How does a binder hold a surface that offers both grease and charge? The site on this target is mostly helical. Nonpolar side chains (leucine, phenylalanine, methionine, alanine) lie beside a crowd of arginines, with glutamates and aspartates scattered between them. A good partner has to cover the nonpolar patches, live alongside the positive charge, and satisfy the acids without bringing more negative charge up to them.

The target is an HTH tetR-type domain-containing protein from Pseudomonadota, a family best known for DNA-binding transcriptional regulators. The binder is an antibody Fv with a heavy chain (HC) and a light chain (LC), numbered sequentially along each chain as shown. Every structure and every binding effect described here is computed, not measured.

Target sequence: MPKRSYVSSVRASAAAETRERIIAAGARLLRKDASIANFSLDVVAKAAGVTRLTVYNQFGSRRGLLEAVFDDIARQGGLFELADVMALPDPRAALDRVVAIFCTFWAHDPAIGGLNQAIATDPEFGNALVARNERRRELVTGLVTRITESRAAKRAMQDAVDLIFVLTSYPTFAALSPQRSTEEVCRLLQTACHAAVDASMPDARAERKK

Starting design: VH: QVQLVQSGAEVKKPGSSVKVSCKASGYTFTEYAIHWVRQAPGQGLEWIGYIYPKNGFTEYNQKFKDKATITADESTNTAYMELSSLRSEDTAVYYCARQDSGLKYWGQGTLVTVSS VL: DIQMTQSPSTLSASVGDRVTITCSASSSLWFVHWYQQKPGKAPKLLIYTTSRLQSGVPARFSGSGSGTEFTLTISSLQPDDFATYYCHQSLGGKSTFGQGTKVEVK

Predicted starting complex, target first:
């Protein structure tokens, strides 16, 4: 008979494999229908070949499942490249990289549109996505602080960060995408983000005085 | 061949200060951030802050903003961390580390002991 | 600030055991890094960006996870693997380490 620790390890591995199958099924449903109206524990369970109870035990709720699907899409969407961005010695090059990484991320999976719509129909999931977007705001704040060398006034800093946060969001990407390639959208956003930072710089503020 | 070599152990009295050095070699010093991390006896790792040597930009853990000052000297490829107003709780091993995707290259550590 | 909580804090295991260490973040993260530290030595980067092995790290080490839950797995524990393990995040430039997990002889 296997030892207790070996049996626990085998059960942990099987549970992890089951969790991954359920997440993949959820993502596939969002890509296919582009609608969260048909997204339920029952529908995902059927698609994954498991029971509703199994999905419930793994995720707790429809919200928990949607969050897990979003987090897995985020992991697969190239966001690991952000690990190198803060290491770049030129913070303006780093900002260009952030814009490119998020444009590629927003373009890489059609399920993102469905998840973005879930904000309107599930307030708790909407709140969880807002909290997750604050990670991007923190990154943007760090880059603006580096570019301005901590010399921007507090209000000018907030305005630049808020503008870049909006410019790098999914709704902005989606609104600019008709009749444009991802590369064209990225170049527009890079230009706009640098303009937002430049408006916060001490020299720009001094020029506005006279 | 990337190496980070730190200054030797220090024994200090409460209320004094200490400056720990971290000399880098085997790469272009200005191209990578240097982090400082401490480890009190029997405790875990605690991030202090980092510096970009090219322009001197720093970020600190809020806990250490009034305790630590991180600087760099491009002419000697050396990063420094100064700890002020030393207390017995500041007794720890202090590490420098170069940031790649994670903290890939670490100095050997510098023990700072604060005692009467 | 993001809190990183490792589980368990201490783990007693035998050579050959499969060891799993978890790291829970207070907010969703894009990735974490894992370090191994032996007494009197500097930490050593094992895994970066959740699942990528650093050069020279044995294949028995693996990492996985997303969102708020990440794991480090040692498929068959070796004598050289008794050490303390830390997870680490650096989102937005500021870093946080987990409190550490000590893997010790049973």
């Amino acid at each position: 008979m296997p030892k207790r620790s070996y049996v626990s390890s085998v059960r942990a591995s099987a549970a992890a494999e089951t969790r991954e199958r359920i997440i993949a099924a959820g993502a596939r449903l969002l890509r296919k229908d582009a609608s969260i109206a048909n997204f339920s524990l029952d529908v995902v369970a059927k698609a994954a070949g498991v029971t509703r109870l199994t999905v419930y035990n793994q995720f707790g709720s429809r919200r928990g499942l949607l969050e897990a699907v979003f987090d897995d899409i985020a992991r697969q969407g190239g966001l690991f490249e952000l690990a190198d961005v803060m290491a770049l010695p030129d913070p303006r090059a780093a900002l260009d990289r952030v814009v490119a990484i998020f444009c590629t991320f927003w373009a890489h999976d059609p399920a993102i549109g469905g998840l973005n719509q879930a904000i309107a129909t599930d307030p708790e999931f909407g709140n969880a996505l807002v909290a997750r977007n604050e990670r991007r705001r923190e990154l943007v704040t760090g880059l603006v602080t580096r570019i301005t060398e901590s010399r921007a006034a507090k209000r000018a800093m907030q305005d630049a960060v808020d503008l870049i946060f909006v410019l790098t969001s999914y709704p902005t990407f989606a609104a600019l995408s008709p009749q444009r390639s991802t590369e064209e959208v990225c170049r527009l956003l890079q230009t706009a983000c640098h303009a937002a930072v430049d408006a916060s710089m001490p020299d720009a503020r001094a020029e506005r005085k006279k | 061949q990337v190496q980070l070599v730190q200054s030797g152990a220090e024994v200090k009295k409460p209320g004094s200060s200490v400056k720990v050095s971290c000399k880098a070699s085997g790469y272009t010093f200005t191209e990578y951030a240097i982090h400082w991390v401490r480890q009190a006896p029997g405790q875990g790792l605690e991030w202090i802050g980092y510096i970009y040597p090219k322009n001197g930009f720093t970020e600190y853990n809020q806990k250490f903003k009034d305790k630590a000052t991180i600087t760099a000297d491009e002419s000697t490829n050396t990063a420094y961390m100064e700890l002020s107003s030393l207390r017995s709780e500041d007794t720890a091993v202090y590490y420098c580390a170069r940031q790649d995707s994670g903290l890939k290259y670490w100095g050997q550590g510098t023990l700072v002991t604060v005692s009467s | 600030d993001i809190q990183m909580t490792q589980s368990p804090s201490t783990l007693s295991a035998s050579v050959g055991d499969r060891v799993t260490i978890t790291c829970s973040a207070s907010s969703s993260l894009w990735f974490v890094h894992w370090y191994q530290q032996k007494p009197g030595k500097a930490p050593k980067l094992l895994i970066y960006t959740t699942s990528r092995l650093q050069s020279g790290v044995p294949a028995r080490f693996s990492g996985s996870g997303s969102g708020t839950e990440f794991t480090l797995t040692i498929s068959s524990l070796q004598p050289d693997d008794f050490a303390t393990y830390y997870c680490h995040q650096s989102l937005g430039g500021k870093s946080t380490f987990g409190q550490g997990t000590k893997v010790e002889v049973k």

The starting design is the first baseline. Each candidate is compared with the current baseline and replaces it only if it is predicted to bind better.

Are HC Q99L and HC D100L, made together with LC S90Y, an upgrade?

Result: Yes, a predicted upgrade, and the new baseline. In CDR-H3, Q99 only brushes the target's A83 and A87, while L99 rests against M86. D100 sits loosely near A83, D84 and A87, and L100 stays loose by D84 and A87. In CDR-L3, S90 has no steady contact, but Y90 lies on A83 and hydrogen-bonds to its backbone. HC S101 also gains a backbone hydrogen bond to D84. Removing a negative charge near D84 probably helps, though the three replacements can't be separated.

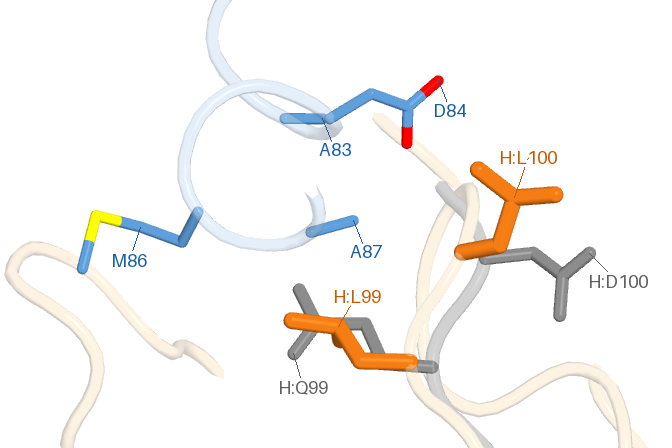
HC Q99L and D100L, old side chains gray and new ones orange, near the target's A83, D84, M86 and A87 in blue. Here and below, any dashes link polar atoms that lie close in one sampled model; only those that persist from model to model count as bonds in the text.

Evaluate the effect of HC F57Y plus LC L91Q on the affinity of the binder for the target.

Result: Predicted affinity decreases, by a large margin, so the baseline stays. In CDR-H2, F57 lies against the target's T145, R146 and E149, whereas Y57 keeps only R146. In CDR-L3, L91 covers R135 and E138, and Q91 merely grazes them. Elsewhere, HC Y52 loses its hydrogen bond to R146 and LC S28 its contact with R132, while HC L99 gains A87. Polar Q91 is probably a poorer cover than leucine, but the pair is tested only together.

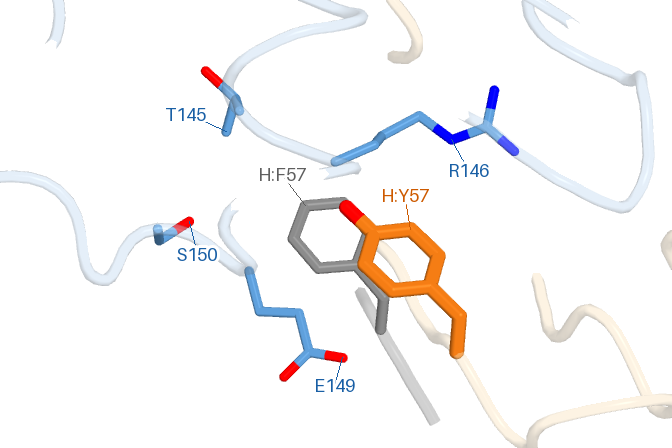
HC F57Y beside the target's T145, R146, E149 and S150.

Would the HC Y52S, LC T49D and LC L91V variant hurt the binder's grip on the target?

Result: Yes, it is predicted to weaken binding greatly, and the baseline stays. In CDR-H2, the Y52 side chain hydrogen-bonds to the backbone of the target's M86 and to R146, which it also covers. In CDR-L2, T49 touches F80, and in CDR-L3, L91 touches R135 and E138. The model can't place the variant reliably, so its new contacts are unreadable. Serine is probably too small to replace the tyrosine, but the blame can't be divided among three replacements.

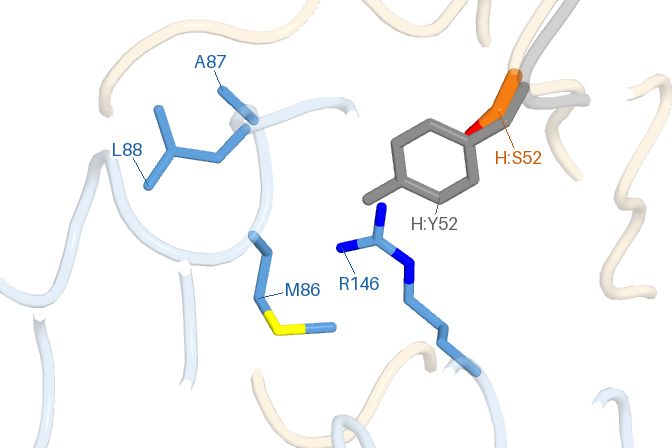
HC Y52S, with the variant laid onto the earlier design's pose, near the target's M86, A87, L88 and R146.

Is LC G93T an upgrade?

Result: Yes, a predicted upgrade, and it becomes the baseline. In CDR-L3, G93 grazes the target's M86, while T93 lightly meets E138 and G142. LC L91 gains L82, but S28 loses R132, F31 loses L82 and R52 loses F80. This replacement is alone, so the credit is its own, yet the contacts don't clearly explain the gain.

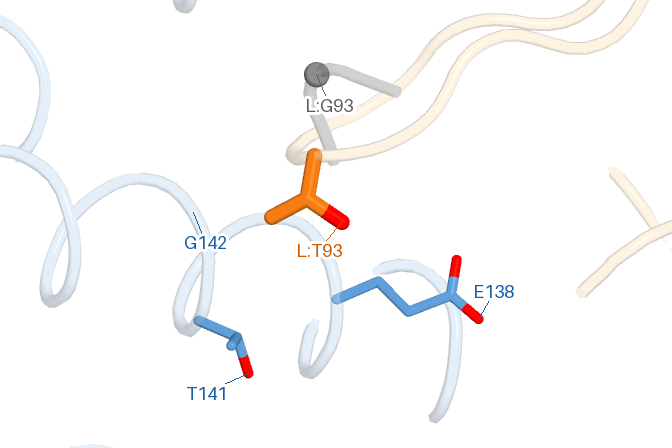
LC G93T, with the old binder laid onto the new pose, near the target's E138, T141 and G142.

Evaluate the effect of LC G92Q on the affinity of the binder for the target.

Result: Predicted affinity decreases sharply, and the baseline stays. G92, also in CDR-L3, only skims the target's M86 and L139, while Q92 forms a hydrogen bond to E138. Around it, I2 loses its contact with R135, and the hydrogen bonds from S27 and from the S28 backbone to R135 disappear. L29 gains a backbone hydrogen bond to R135, R18 meets S9 and F31 meets L82. A long side chain where glycine has none probably disturbs its neighbors more than one new bond repays.

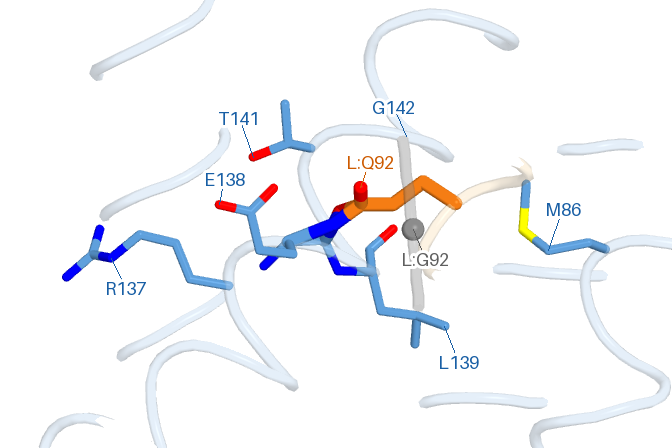
LC G92Q near the target's M86, R137, E138, L139, T141 and G142.

Would the HC F57L and LC W30Q variant hurt the binder's grip on the target?

Result: Yes, the prediction is much weaker binding, and the baseline stays. In CDR-H2, F57 touches the target's T145 and R146, and L57 keeps only R146. In CDR-L1, W30 lies firmly across L79, R132 and R135, while Q30 just grazes all three. Glutamine lacks tryptophan's broad aromatic surface, a likely part of the loss, although neither replacement is isolated.

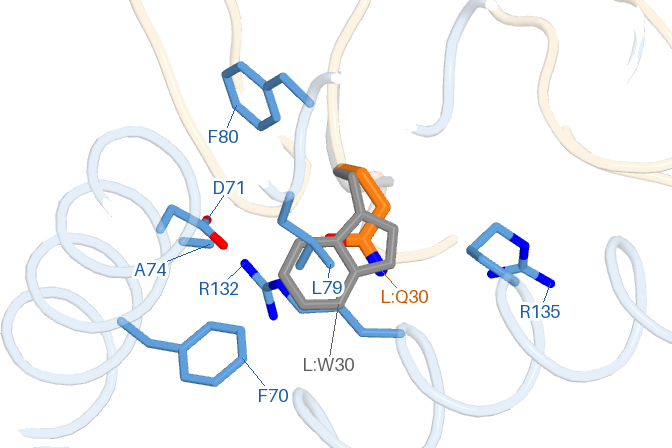
LC W30Q near the target's F70, D71, A74, L79, F80, R132 and R135.

Is the LC L29E and LC W30I pair an upgrade?

Result: No, a large predicted downgrade, and the baseline stays. Both residues sit in CDR-L1. L29 loosely meets the target's R132 and R135, and W30 covers those arginines and L79. Neither new side chain is placed reliably, so the new contacts can't be read. Isoleucine is nonpolar but smaller than tryptophan and not aromatic, which may matter here. An acid near two arginines doesn't rescue the pair.

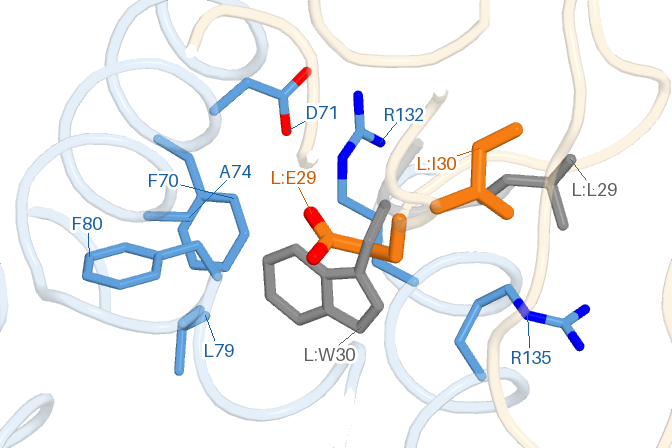
LC W30I and L29E near the target's F70, D71, A74, L79, F80, R132 and R135.

Evaluate the effect of HC L99M plus HC L100G on the affinity of the binder for the target.

Result: Affinity is predicted to decrease, and the baseline stays. In CDR-H3, L99 rests on the target's M86, but M99 only skims A87. L100 has light contact with D84 and A87, and G100 with A83 and A87. The S101 backbone hydrogen bond to D84 is lost. Glycine strips away a nonpolar side chain, a plausible cost, but the two replacements are not separated.

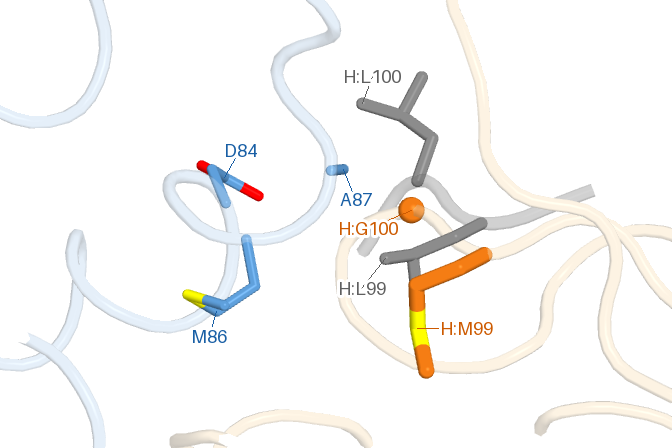
HC L100G and L99M near the target's D84, M86 and A87.

Would the HC E31S and HC L99F variant hurt the binder's grip on the target?

Result: No, predicted binding holds about steady, and the baseline stays. In CDR-H1, E31 lies against the target's P89, while S31 grazes P89 and A87. In CDR-H3, L99 gives up M86, and F99 lightly meets A83, D84 and A87. In return, HC L100 settles on D84 and LC S28 on R132. These gains may offset the losses.

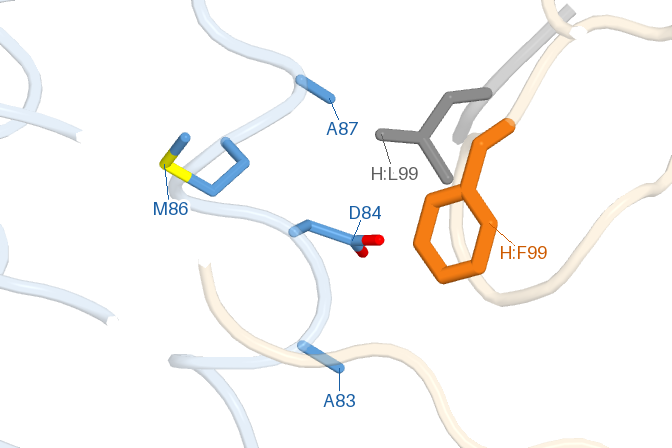
HC L99F near the target's A83, D84, M86 and A87.

Are LC L29E, W30K and F31Y together an upgrade?

Result: No, a large predicted downgrade, and the baseline stays. All three sit in CDR-L1. In the baseline, L29 skims the target's R132 and R135, W30 covers them and L79, and F31 covers F80 and A83. In the variant the binder adopts a different pose: K30 forms a salt bridge with D96 and a hydrogen bond to Q190, Y31 bonds to and lies on D96, and E29 has no steady contact. Positive lysine probably suits D96 better than the arginines W30 covers.

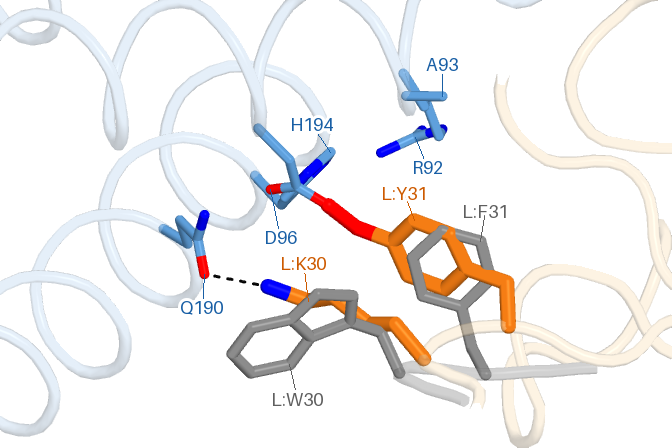
LC W30K and F31Y, with the old binder laid onto the new pose, near the target's R92, A93, D96, Q190 and H194.

Evaluate the effect of HC F57V plus HC L100P on the affinity of the binder for the target.

Result: Predicted affinity increases, giving a new baseline. In CDR-H2, F57 touches the target's T145 and R146, while V57 touches R146 and E149. In CDR-H3, L100 is loose near D84 and A87, but P100 rests firmly on D84. HC N55 gains E149, and LC T93 gains a hydrogen bond to E138 and contact with T141. The HC S101 bond to D84 and the LC S28 backbone bond to R135 are lost. The contacts don't show which replacement matters more.

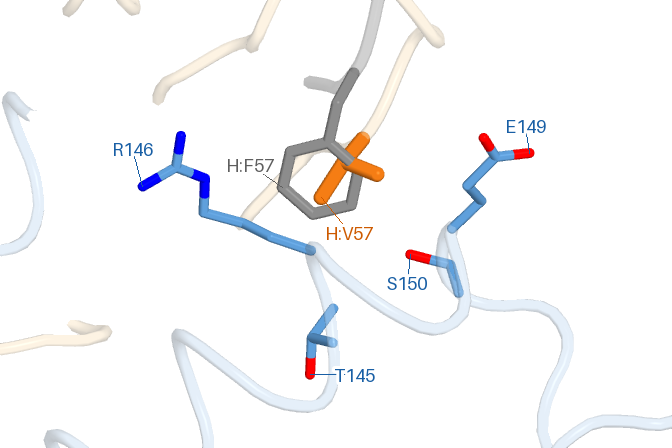
HC F57V near the target's T145, R146, E149 and S150.

Would the HC V57W, LC S27Y and LC Y90V variant hurt the binder's grip on the target?

Result: Yes, it is predicted to weaken binding greatly, and the baseline stays. In CDR-H2, W57 covers the same R146 and E149 as V57. In CDR-L1, S27 skims the target's A131 and R135, and Y27 skims E134, R135 and E138. In CDR-L3, Y90 lies on M86, but V90 holds nothing steadily. The pose shifts: LC W30 gains L82 and R136, and R52 gains F80, while HC P100 loses D84, LC I2 loses R135 and S28 loses its hydrogen bond to E67. Valine is probably too small to do Y90's job, though the three changes are tested together.

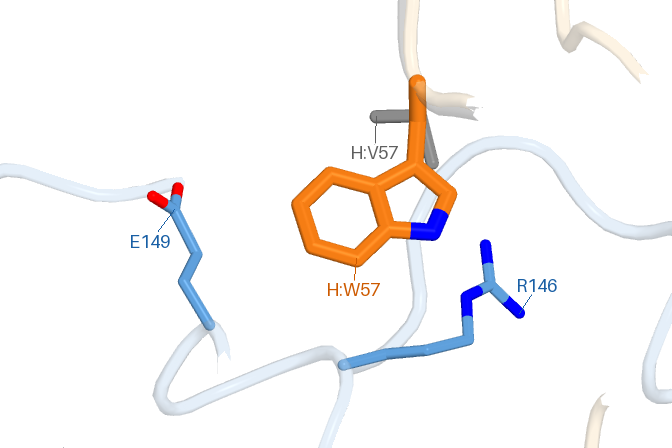
HC V57W, with the old binder laid onto the new pose, near the target's R146 and E149.

Is LC S27F an upgrade?

Result: No, a predicted downgrade, and the baseline stays. In CDR-L1, S27 only grazes the target's A131 and R135, whereas F27 lies firmly on both. Yet the pose shifts. LC W30 gains L82, F102 and R136 but leaves F70, HC V57 leaves R146, and LC S28 loses its hydrogen bond to E67. The added bulk probably costs more in displaced neighbors than it earns.

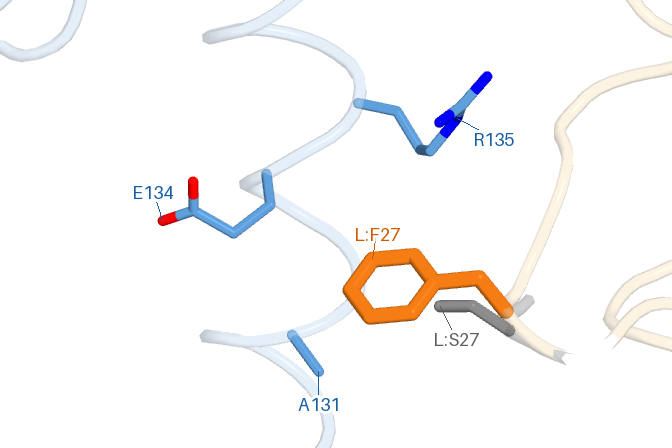
LC S27F, with the old binder laid onto the new pose, near the target's A131, E134 and R135.

Evaluate the effect of LC S28A, L29G and Y90T on the affinity of the binder for the target.

Result: Predicted affinity decreases by a large margin, and the baseline stays. In CDR-L1, S28 hydrogen-bonds to the target's E67, and L29 skims D71, R132 and R135. In CDR-L3, Y90 lies on M86. None of the new side chains is placed reliably. Alanine's side chain can't hydrogen-bond, which may contribute, but the three effects stay entangled.

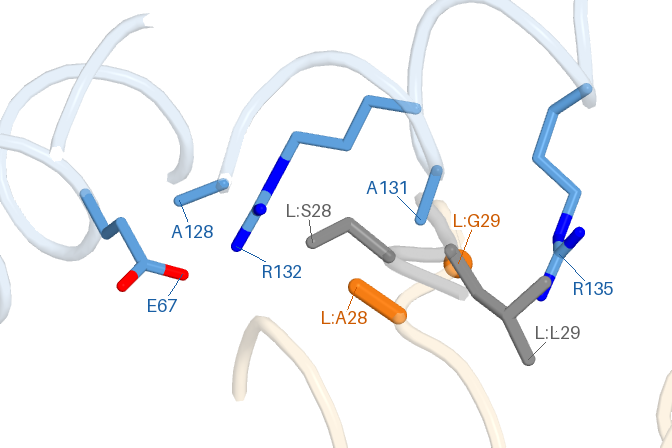
LC S28A and L29G near the target's E67, A128, A131, R132 and R135.

Would the HC Y52S, HC L99E and LC L91R variant hurt the binder's grip on the target?

Result: Yes, much weaker binding is predicted, and the baseline stays. In CDR-H2, Y52 bonds to the backbone of the target's M86 and covers M86 and R146, while S52 just skims R146. In CDR-H3, L99 covers M86 and A87, but E99 only A87. In CDR-L3, L91 covers L82, R135 and L139, while R91 keeps R135 and adds a salt bridge with E138. As the pose shifts, HC K54 bonds to the P89 backbone, HC S101 to D84 and LC R18 to S13, but LC I2 loses R135, S28 loses E67 and W30 loses F70. Charged E99 is probably a poor match for nonpolar M86, one possible factor among three.

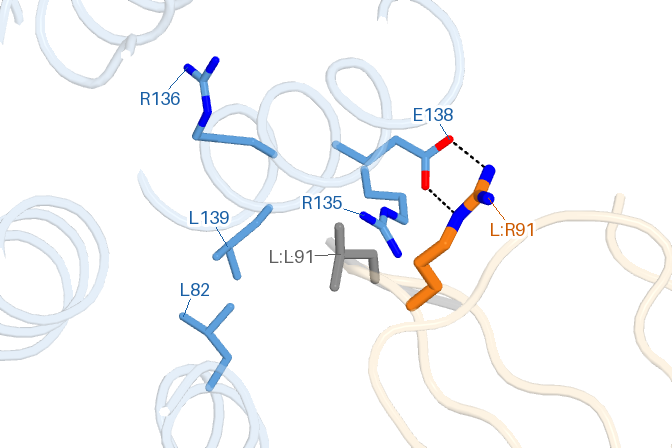
LC L91R near the target's L82, R135, R136, E138 and L139.

Is the HC Y52R and LC Y48R pair an upgrade?

Result: No, a predicted downgrade, and the baseline stays. In CDR-H2, R52 keeps Y52's hydrogen bond to the backbone of the target's M86 and its contact with R146, but no longer covers M86. In the LC framework, Y48 has no steady contact, while R48 forms a salt bridge with D84. HC S101 also bonds to D84, but HC V57 loses R146 and L99 loses M86 and A87. Two like charges, R52 and R146, now sit close together, which probably hurts.

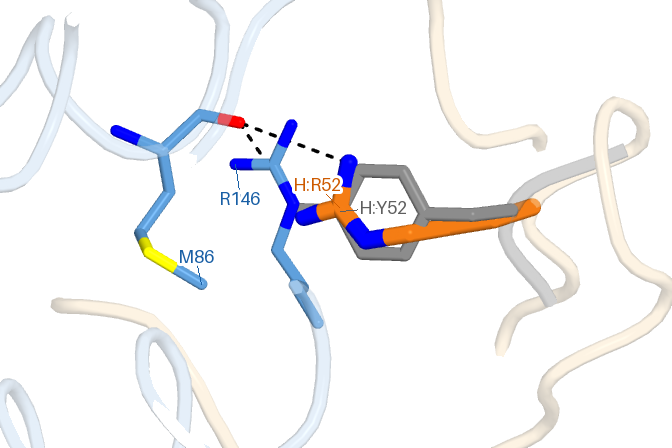
HC Y52R near the target's M86 and R146.

The overall best is therefore the HC F57V plus L100P candidate, which also carries HC Q99L, LC S90Y and LC G93T. It is predicted to bind far better than the starting design.

Final design: VH: QVQLVQSGAEVKKPGSSVKVSCKASGYTFTEYAIHWVRQAPGQGLEWIGYIYPKNGVTEYNQKFKDKATITADESTNTAYMELSSLRSEDTAVYYCARLPSGLKYWGQGTLVTVSS VL: DIQMTQSPSTLSASVGDRVTITCSASSSLWFVHWYQQKPGKAPKLLIYTTSRLQSGVPARFSGSGSGTEFTLTISSLQPDDFATYYCHQYLGTKSTFGQGTKVEVK

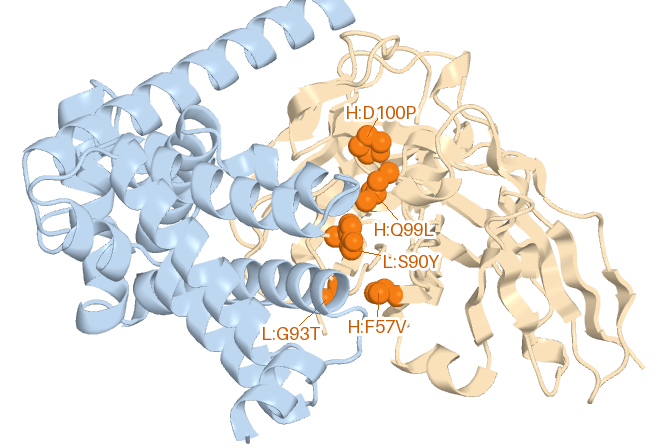
The whole final complex, target pale blue and binder pale orange, with the side chains that differ from the start as orange spheres.

What does this target want from a binder? On the light chain, the predictions favor a broad aromatic at W30, spanning F70, A74, L79, F80, R132 and R135. Glutamine, isoleucine and lysine there all come with large losses, though never alone. They also favor leucine at L91, over L82, R135 and L139, and tyrosine at Y90, against M86. S28 offers a hydrogen bond to E67. The clearest lessons come from single replacements: keep S27 small, leave G92 as glycine, and prefer threonine to glycine at position 93.

On the heavy chain, the predictions favor tyrosine at Y52, which joins a hydrogen bond to the M86 backbone with cover over M86 and R146. Serine and arginine both appear only in losing combinations. Position 99 favors a nonpolar side chain: leucine serves well, and phenylalanine comes out about even alongside E31S. Proline at 100 and valine at 57 arrive together in the best design, so their separate worth is unknown.

What to avoid, by these predictions, is bulk where the fit is tight, extra positive charge beside R146, and small or polar stand-ins for the large side chains that cover the nonpolar patches. A new hydrogen bond or salt bridge is no guarantee either: several losing candidates gain one while losing contacts elsewhere.